A proline in the middle of a helical stretch marked this binding site on a polyketide cyclase/dehydrase from Actinomycetes. Leucines and alanines surrounded it, forming a greasy strip with positively charged arginines toward either end.

Target sequence: MTLSATGAAHPDMVWQRYADVDRWATWSPQIKAVHSVGRRLGPGLSGTVQGLGGVRAAFVVEAVDHDRRTWTWRVRLGRIRIRLHHEVRPQGRGSTTSLKMHGPRLVLLAYAPLARLALHRLVQP

The starting minibinder, 94 residues long: GYEEKVKKLDELLEKAKKVAADPKEFSKVLDEVHEYMKKNIKVKEDFELMAEYYHKFFIVGVLEAVKSGLEDEYEKILKKFEEKGNKLLDEIVN

Computed backbone of the complex, before any changes:
Amino acid sequence: MTLSATGAAHPDMVWQRYADVDRWATWSPQIKAVHSVGRRLGPGLSGTVQGLGGVRAAFVVEAVDHDRRTWTWRVRLGRIRIRLHHEVRPQGRGSTTSLKMHGPRLVLLAYAPLARLALHRLVQP
Amino acid sequence: GYEEKVKKLDELLEKAKKVAADPKEFSKVLDEVHEYMKKNIKVKEDFELMAEYYHKFFIVGVLEAVKSGLEDEYEKILKKFEEKGNKLLDEIVN
């Protein structure tokens, strides 16, 4: 499943929203807190995402390419496993960001509306 | 305003839960939701509300799909609802 959003935010701004773990709660509607040792996106970064209602999901960052503005991570909630690949690219004076998700099809469909909101927030100035 | 939209969408959500086991009736409620959103999604705050309620309607359909074993049928209904919502969002945002 691939989702995208286009908006006026500069690609560097969108990338910093991804790369700075302390900013994840500002654009992801499901995230209340992130518990990790490192606070900058990098391969092997791991921890837990705490959502509403005390839900916790484990994550591991698989790959980061700061030059191409791409990154990949895995998220686990119980038996549910999702792999996510993000990209930011210039679009006119702003950016397009995309999200490719792999996982159980019904879980991805249920998450897709929140993911679209997250992408929309990411590209706002 | 915003509270009226929340109240209406909550009413539609309860209606969807009541008919969730009937794919035809569930699909009709989702069509009603789409028509409501088409008429009433006008400002940036409404887009966040739209995404939150789409997720809630999706959960109702997904839970019923698993419970009934009719995963392909409910997936078709939910994909149609998503496609309509995406088109609406694109027309208003872009």

All structures and binding outcomes described here were computed, and none was measured.

The binder met the strip with two helices. From helix 3, Tyr54 and Phe58 leaned on the target's proline, Pro113, while His55 hydrogen-bonded to the target backbone. The binder's Glu48, Glu75 and Glu82 formed salt bridges with target Arg121, Arg105 and Arg116, respectively. Each mutant below was compared with the parent sequence, meaning the best design up to that point.

## Mutant 1: A65R

A65R ranked far worse than the parent sequence. Ala65, on binder helix 3, had only grazed target Leu106, and with arginine there the binder could not be placed reliably. A long, positive side chain may have been unwelcome so near target Arg105.

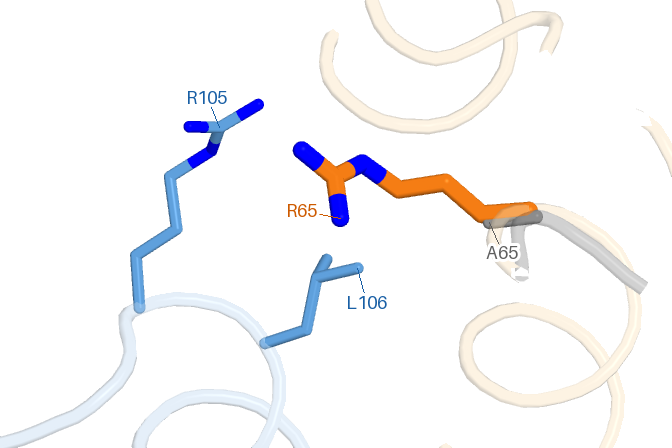
A65R laid onto the parent sequence's pose, with the old side chain in gray, the new one in orange, and target Arg105 and Leu106 in blue. These views use one predicted model apiece and draw its polar contacts as dashes; the discussion ignores those that don't recur across predictions.

## Mutant 2: N86E

N86E, on helix 4, scored about level with the parent sequence and was not kept. The asparagine's hydrogen bond to target Arg116 became a salt bridge, while binder Lys79 lost contact with target Leu109. Since binder Glu82 already paired with that arginine, a second acid perhaps added little.

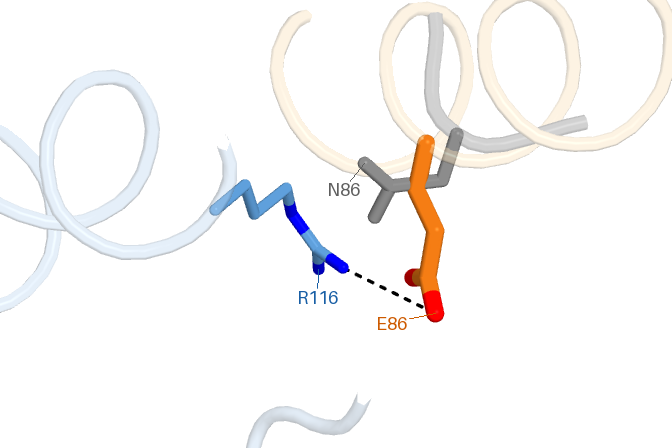
N86E beside target Arg116.

## Mutant 3: H55F

With H55F, the modelled interface deteriorated sharply. His55 had hydrogen-bonded to the backbone of target Ala110 and rested against Leu114. Phenylalanine offers a ring without the nitrogens needed for that bond, which may explain why no dependable binding arrangement emerged.

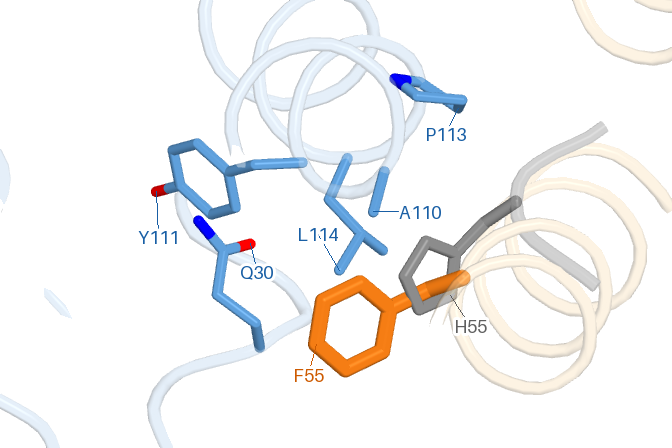
H55F among target Gln30, Ala110, Tyr111, Pro113 and Leu114.

## Mutant 4: Y54F and F58Y

Together, Y54F and F58Y scored far below the parent sequence. Both original rings had touched target Pro113, with Phe58 also covering target Leu109 and Ala110. The pair effectively moved a hydroxyl one turn along helix 3, possibly into nonpolar surroundings, but the mutant's placement was uncertain and neither change could be blamed alone.

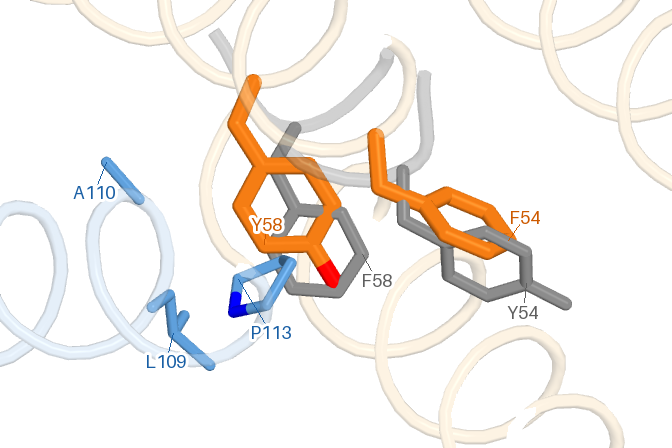
Y54F and F58Y with target Leu109, Ala110 and Pro113.

## Mutant 5: E71L

The E71L mutant was predicted to bind more weakly. Glu71, on binder helix 4, had lain against target Leu106, seemingly a good partner for leucine, yet the new complex was poorly defined. The negative charge may have mattered near target Arg105, even without a direct salt bridge.

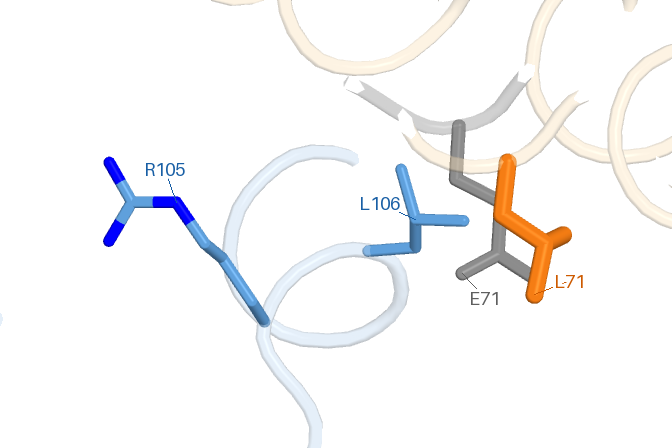
E71L near target Arg105 and Leu106.

## Mutant 6: H55Y

H55Y ranked worse and left the binder's position in doubt. Tyrosine can form hydrogen bonds, but its hydroxyl sits much farther out than histidine's nitrogens. It probably could not reproduce the bond to the backbone of target Ala110 while fitting beside Leu114.

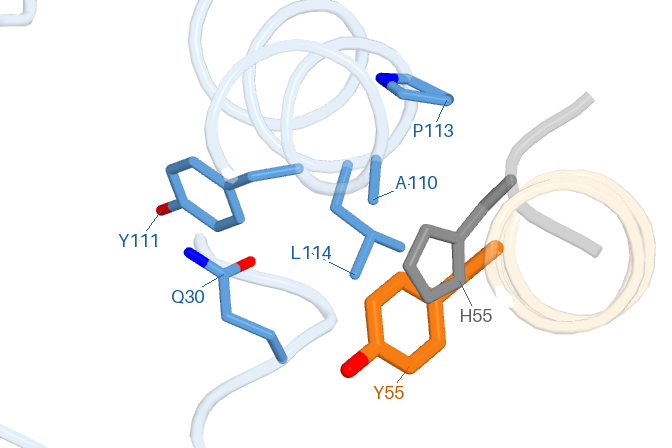
H55Y among target Gln30, Ala110, Tyr111, Pro113 and Leu114.

## Mutant 7: E75Q

E75Q scored below the parent sequence. From helix 4, Glu75 had paired with target Arg105 and touched Leu109, whereas the mutant gave no trustworthy complex. Glutamine has nearly the same shape but no charge, pointing to the salt bridge as the important loss.

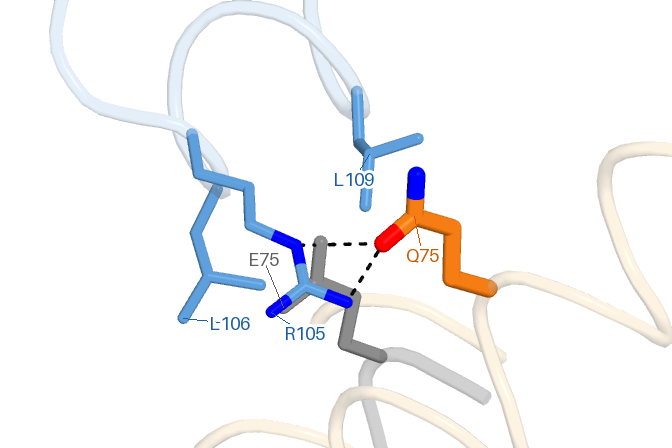
E75Q with target Arg105, Leu106 and Leu109.

## Mutant 8: E75L

With E75L, the binder was predicted to bind far worse. Leucine could in principle have kept the contact with target Leu109, but it offered Arg105 neither a charge nor a hydrogen bond. That may be why the binder found no clear seat.

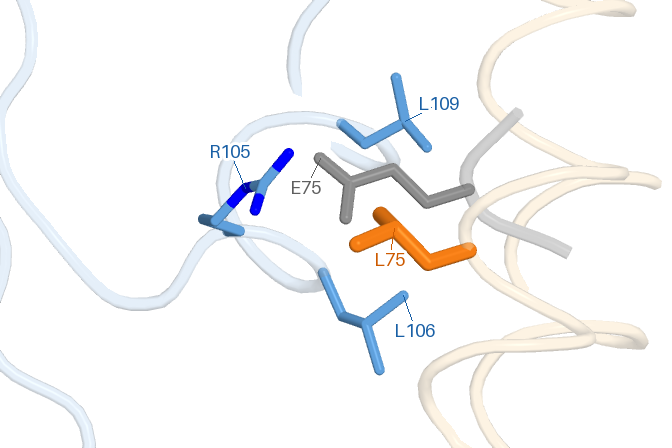
E75L with target Arg105, Leu106 and Leu109.

## Mutant 9: K44R and E75L

Combining K44R with E75L ranked far worse than the parent sequence, which was still the starting design. Lys44, on binder helix 3, had only brushed target Gln124. The complex was again uncertain, and exchanging one positive residue for another at the rim apparently could not offset the missing bridge to target Arg105.

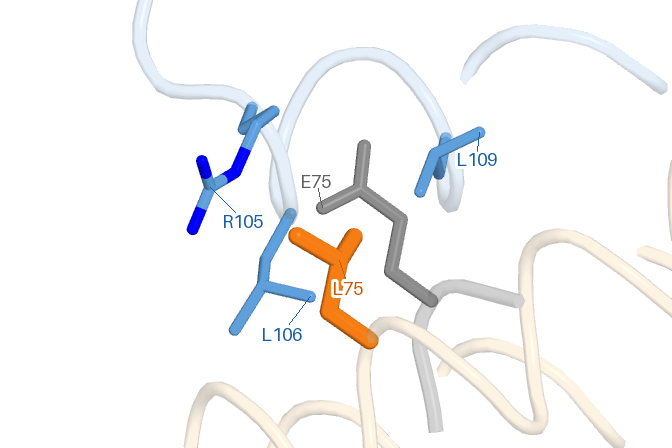
The E75L change of this pair, with target Arg105, Leu106 and Leu109.

## Mutant 10: N86A and L89F

With N86A and L89F, both on helix 4, the modelled interface improved greatly. Leu89 had made no consistent contact, but Phe89 reached target Arg116 and His120, whose flat side-chain groups suit an aromatic ring. Ala86 gave up the hydrogen bond to target Arg116 while staying against it, and binder Glu82 gained contacts with target Leu109 and Ala112.

The small alanine may have made room for the ring, although neither change was tested alone. Both were carried forward in the new parent sequence.

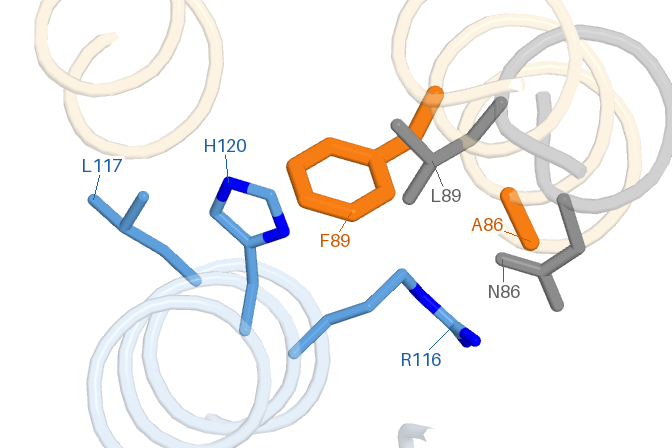
N86A and L89F facing target Arg116, Leu117 and His120.

## Mutant 11: H55F

On this background, H55F ranked worse. The complex was now clear enough to inspect: Phe55 touched target Ala110 and Leu114 but lacked the backbone hydrogen bond, and binder Glu48 lost contact with target Leu117. Nonpolar contact seemed a poor substitute for histidine's polar anchor.

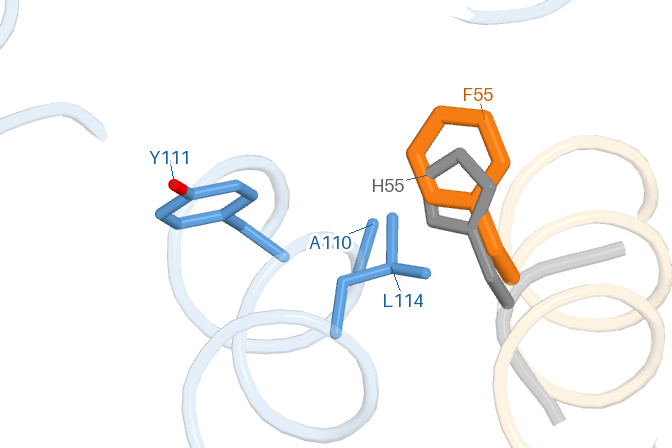
H55F beside target Ala110, Tyr111 and Leu114.

## Mutant 12: A86L

The A86L mutant was predicted to bind much more weakly. Ala86 had sat against target Arg116, and leucine left the binding geometry unresolved. With binder Phe89 meeting the same arginine, there was probably too little room for a bulky, branched neighbour.

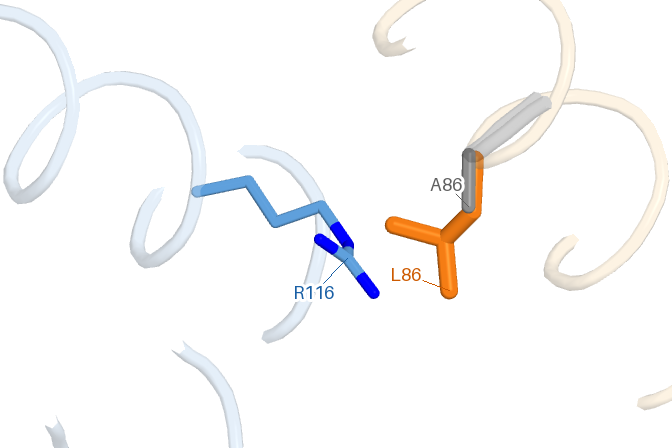
A86L next to target Arg116.

## Mutant 13: Y54V

Y54V scored below the parent sequence. Valine still touched target Pro113, as tyrosine had, but binder Phe58 no longer did. The broad tyrosine ring may have seated helix 3 better against the proline, and valine is also a relatively poor helix former.

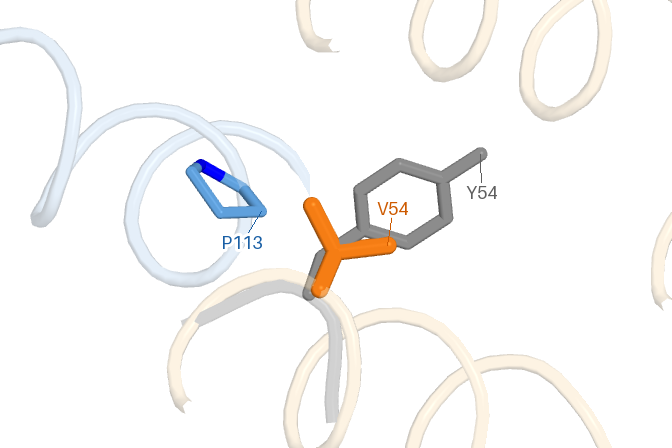
Y54V against target Pro113.

## Mutant 14: F47L

F47L, on helix 3, ranked far better and became part of the parent sequence. Phe47 had pressed against target His120, whereas Leu47 only skimmed target Leu117 and His120, so the contacts did not explain the gain. One possibility is that the old ring crowded a region also occupied by binder Phe89.

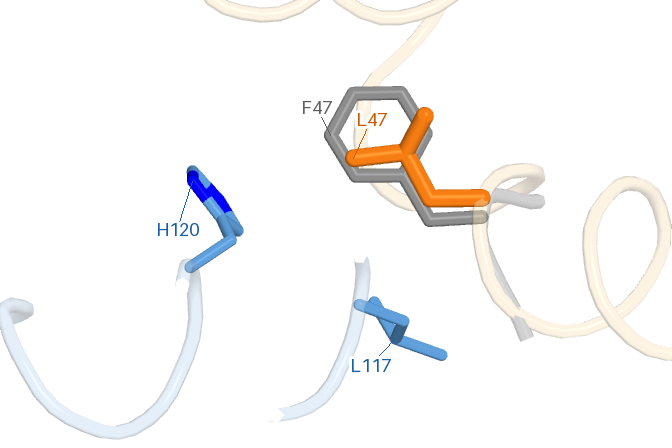
F47L with target Leu117 and His120.

## Mutant 15: L47I

L47I left predicted binding essentially unchanged. Isoleucine made fuller contact with target Leu117 and His120, to no evident benefit, so leucine stayed. The position appeared to accept a medium-sized aliphatic side chain of either shape.

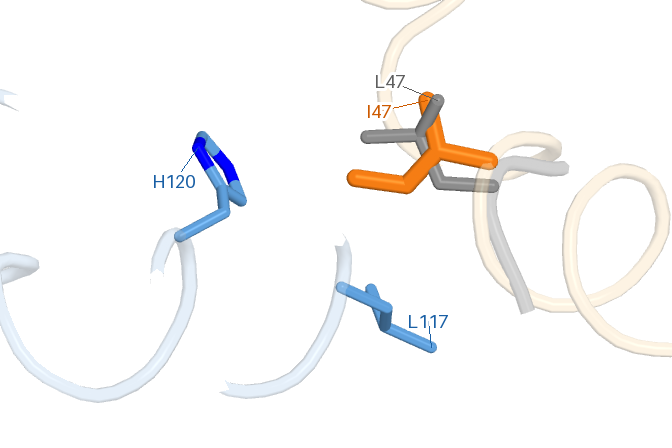
L47I with target Leu117 and His120.

## Mutant 16: E52D

E52D ranked about the same as the parent sequence and was not carried forward. At this helix 3 position, both acids made only glancing contact with target Leu114, so shortening the side chain presumably disturbed little.

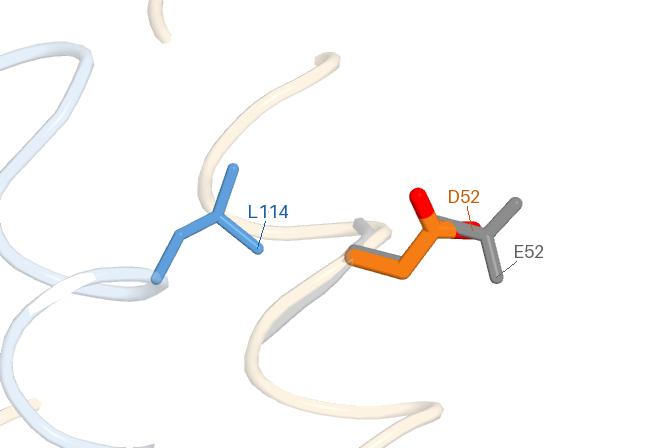
E52D near target Leu114.

## Mutant 17: A51G

The modelled interface deteriorated with A51G. The alanine's methyl group had nestled against target Pro113 and Leu117, while glycine hardly reached Pro113 and Leu114. Binder Leu47 gained contact with target His120, but binder His55 lost its packing against target Ala110. Glycine likely left a gap and may also have loosened helix 3.

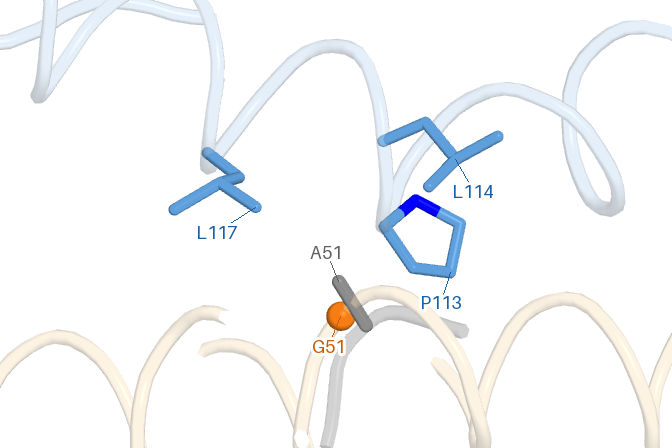
A51G facing target Pro113, Leu114 and Leu117.

## Mutant 18: F58A

The F58A mutant was predicted to bind more tightly, and the change was kept. Phe58 had spanned target Leu109, Ala110 and Pro113, of which alanine touched only Ala110. Elsewhere, binder Ile59 gained contact with target Ala110 and binder Ala86 with target Arg116, while binder His55 lost packing against Ala110 but retained its hydrogen bond. Removing the ring may have let the helices settle more comfortably onto the target.

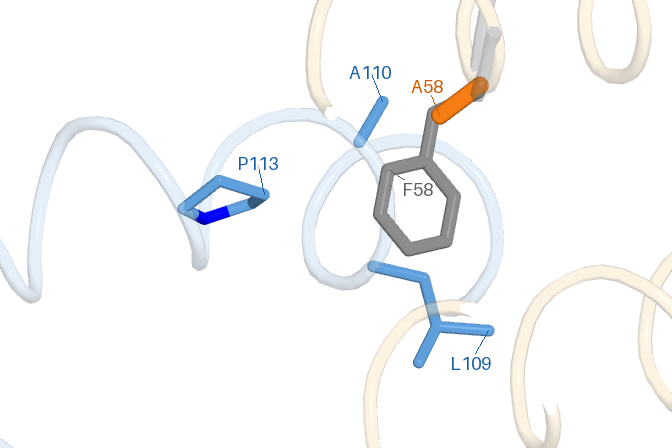
F58A with target Leu109, Ala110 and Pro113.

## The resulting design

The best design carried F47L, F58A, N86A and L89F, and ranked far better than the starting minibinder, with a confidently modelled interface.

Final sequence: GYEEKVKKLDELLEKAKKVAADPKEFSKVLDEVHEYMKKNIKVKEDLELMAEYYHKFAIVGVLEAVKSGLEDEYEKILKKFEEKGAKLFDEIVN

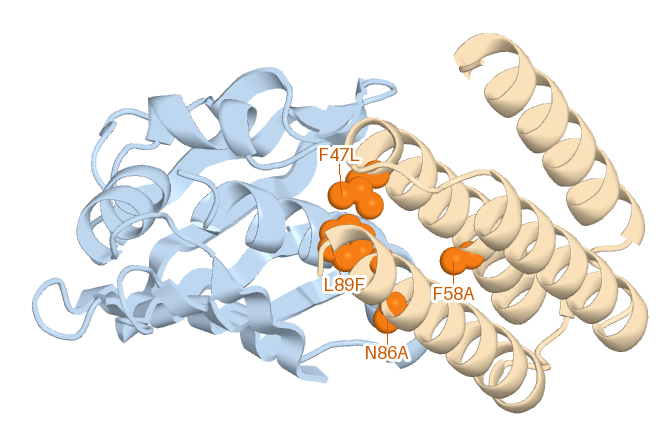
The whole final complex, with the target in pale blue, the binder in pale orange and the side chains that differ from the start as orange spheres.

## What this target wanted

The predictions favored a close-fitting nonpolar centre on binder helix 3. That meant alanine at 51 against target Leu117, tyrosine at 54 against Pro113 and alanine at 58 against Ala110, with binder Ile59 and Val62 extending the patch. Histidine at 55, bonded to the target backbone, was preferred to either larger ring tried.

Around that centre, the favored designs matched the target's arginines with binder Glu48, Glu75 and Glu82, although only Glu75 of these was tested. Glutamate also outranked leucine at binder position 71. Near target Arg116 and His120, the predictions preferred the binder's Ala86 and Phe89 as a pair, with leucine or isoleucine at 47.

They argued against arginine at binder position 65, glycine at 51, valine at 54, leucine at 86 and an uncharged residue at 75. Large rings also needed careful placement: at 47 and 58, a smaller side chain that touched less of the target gave better predicted binding than phenylalanine.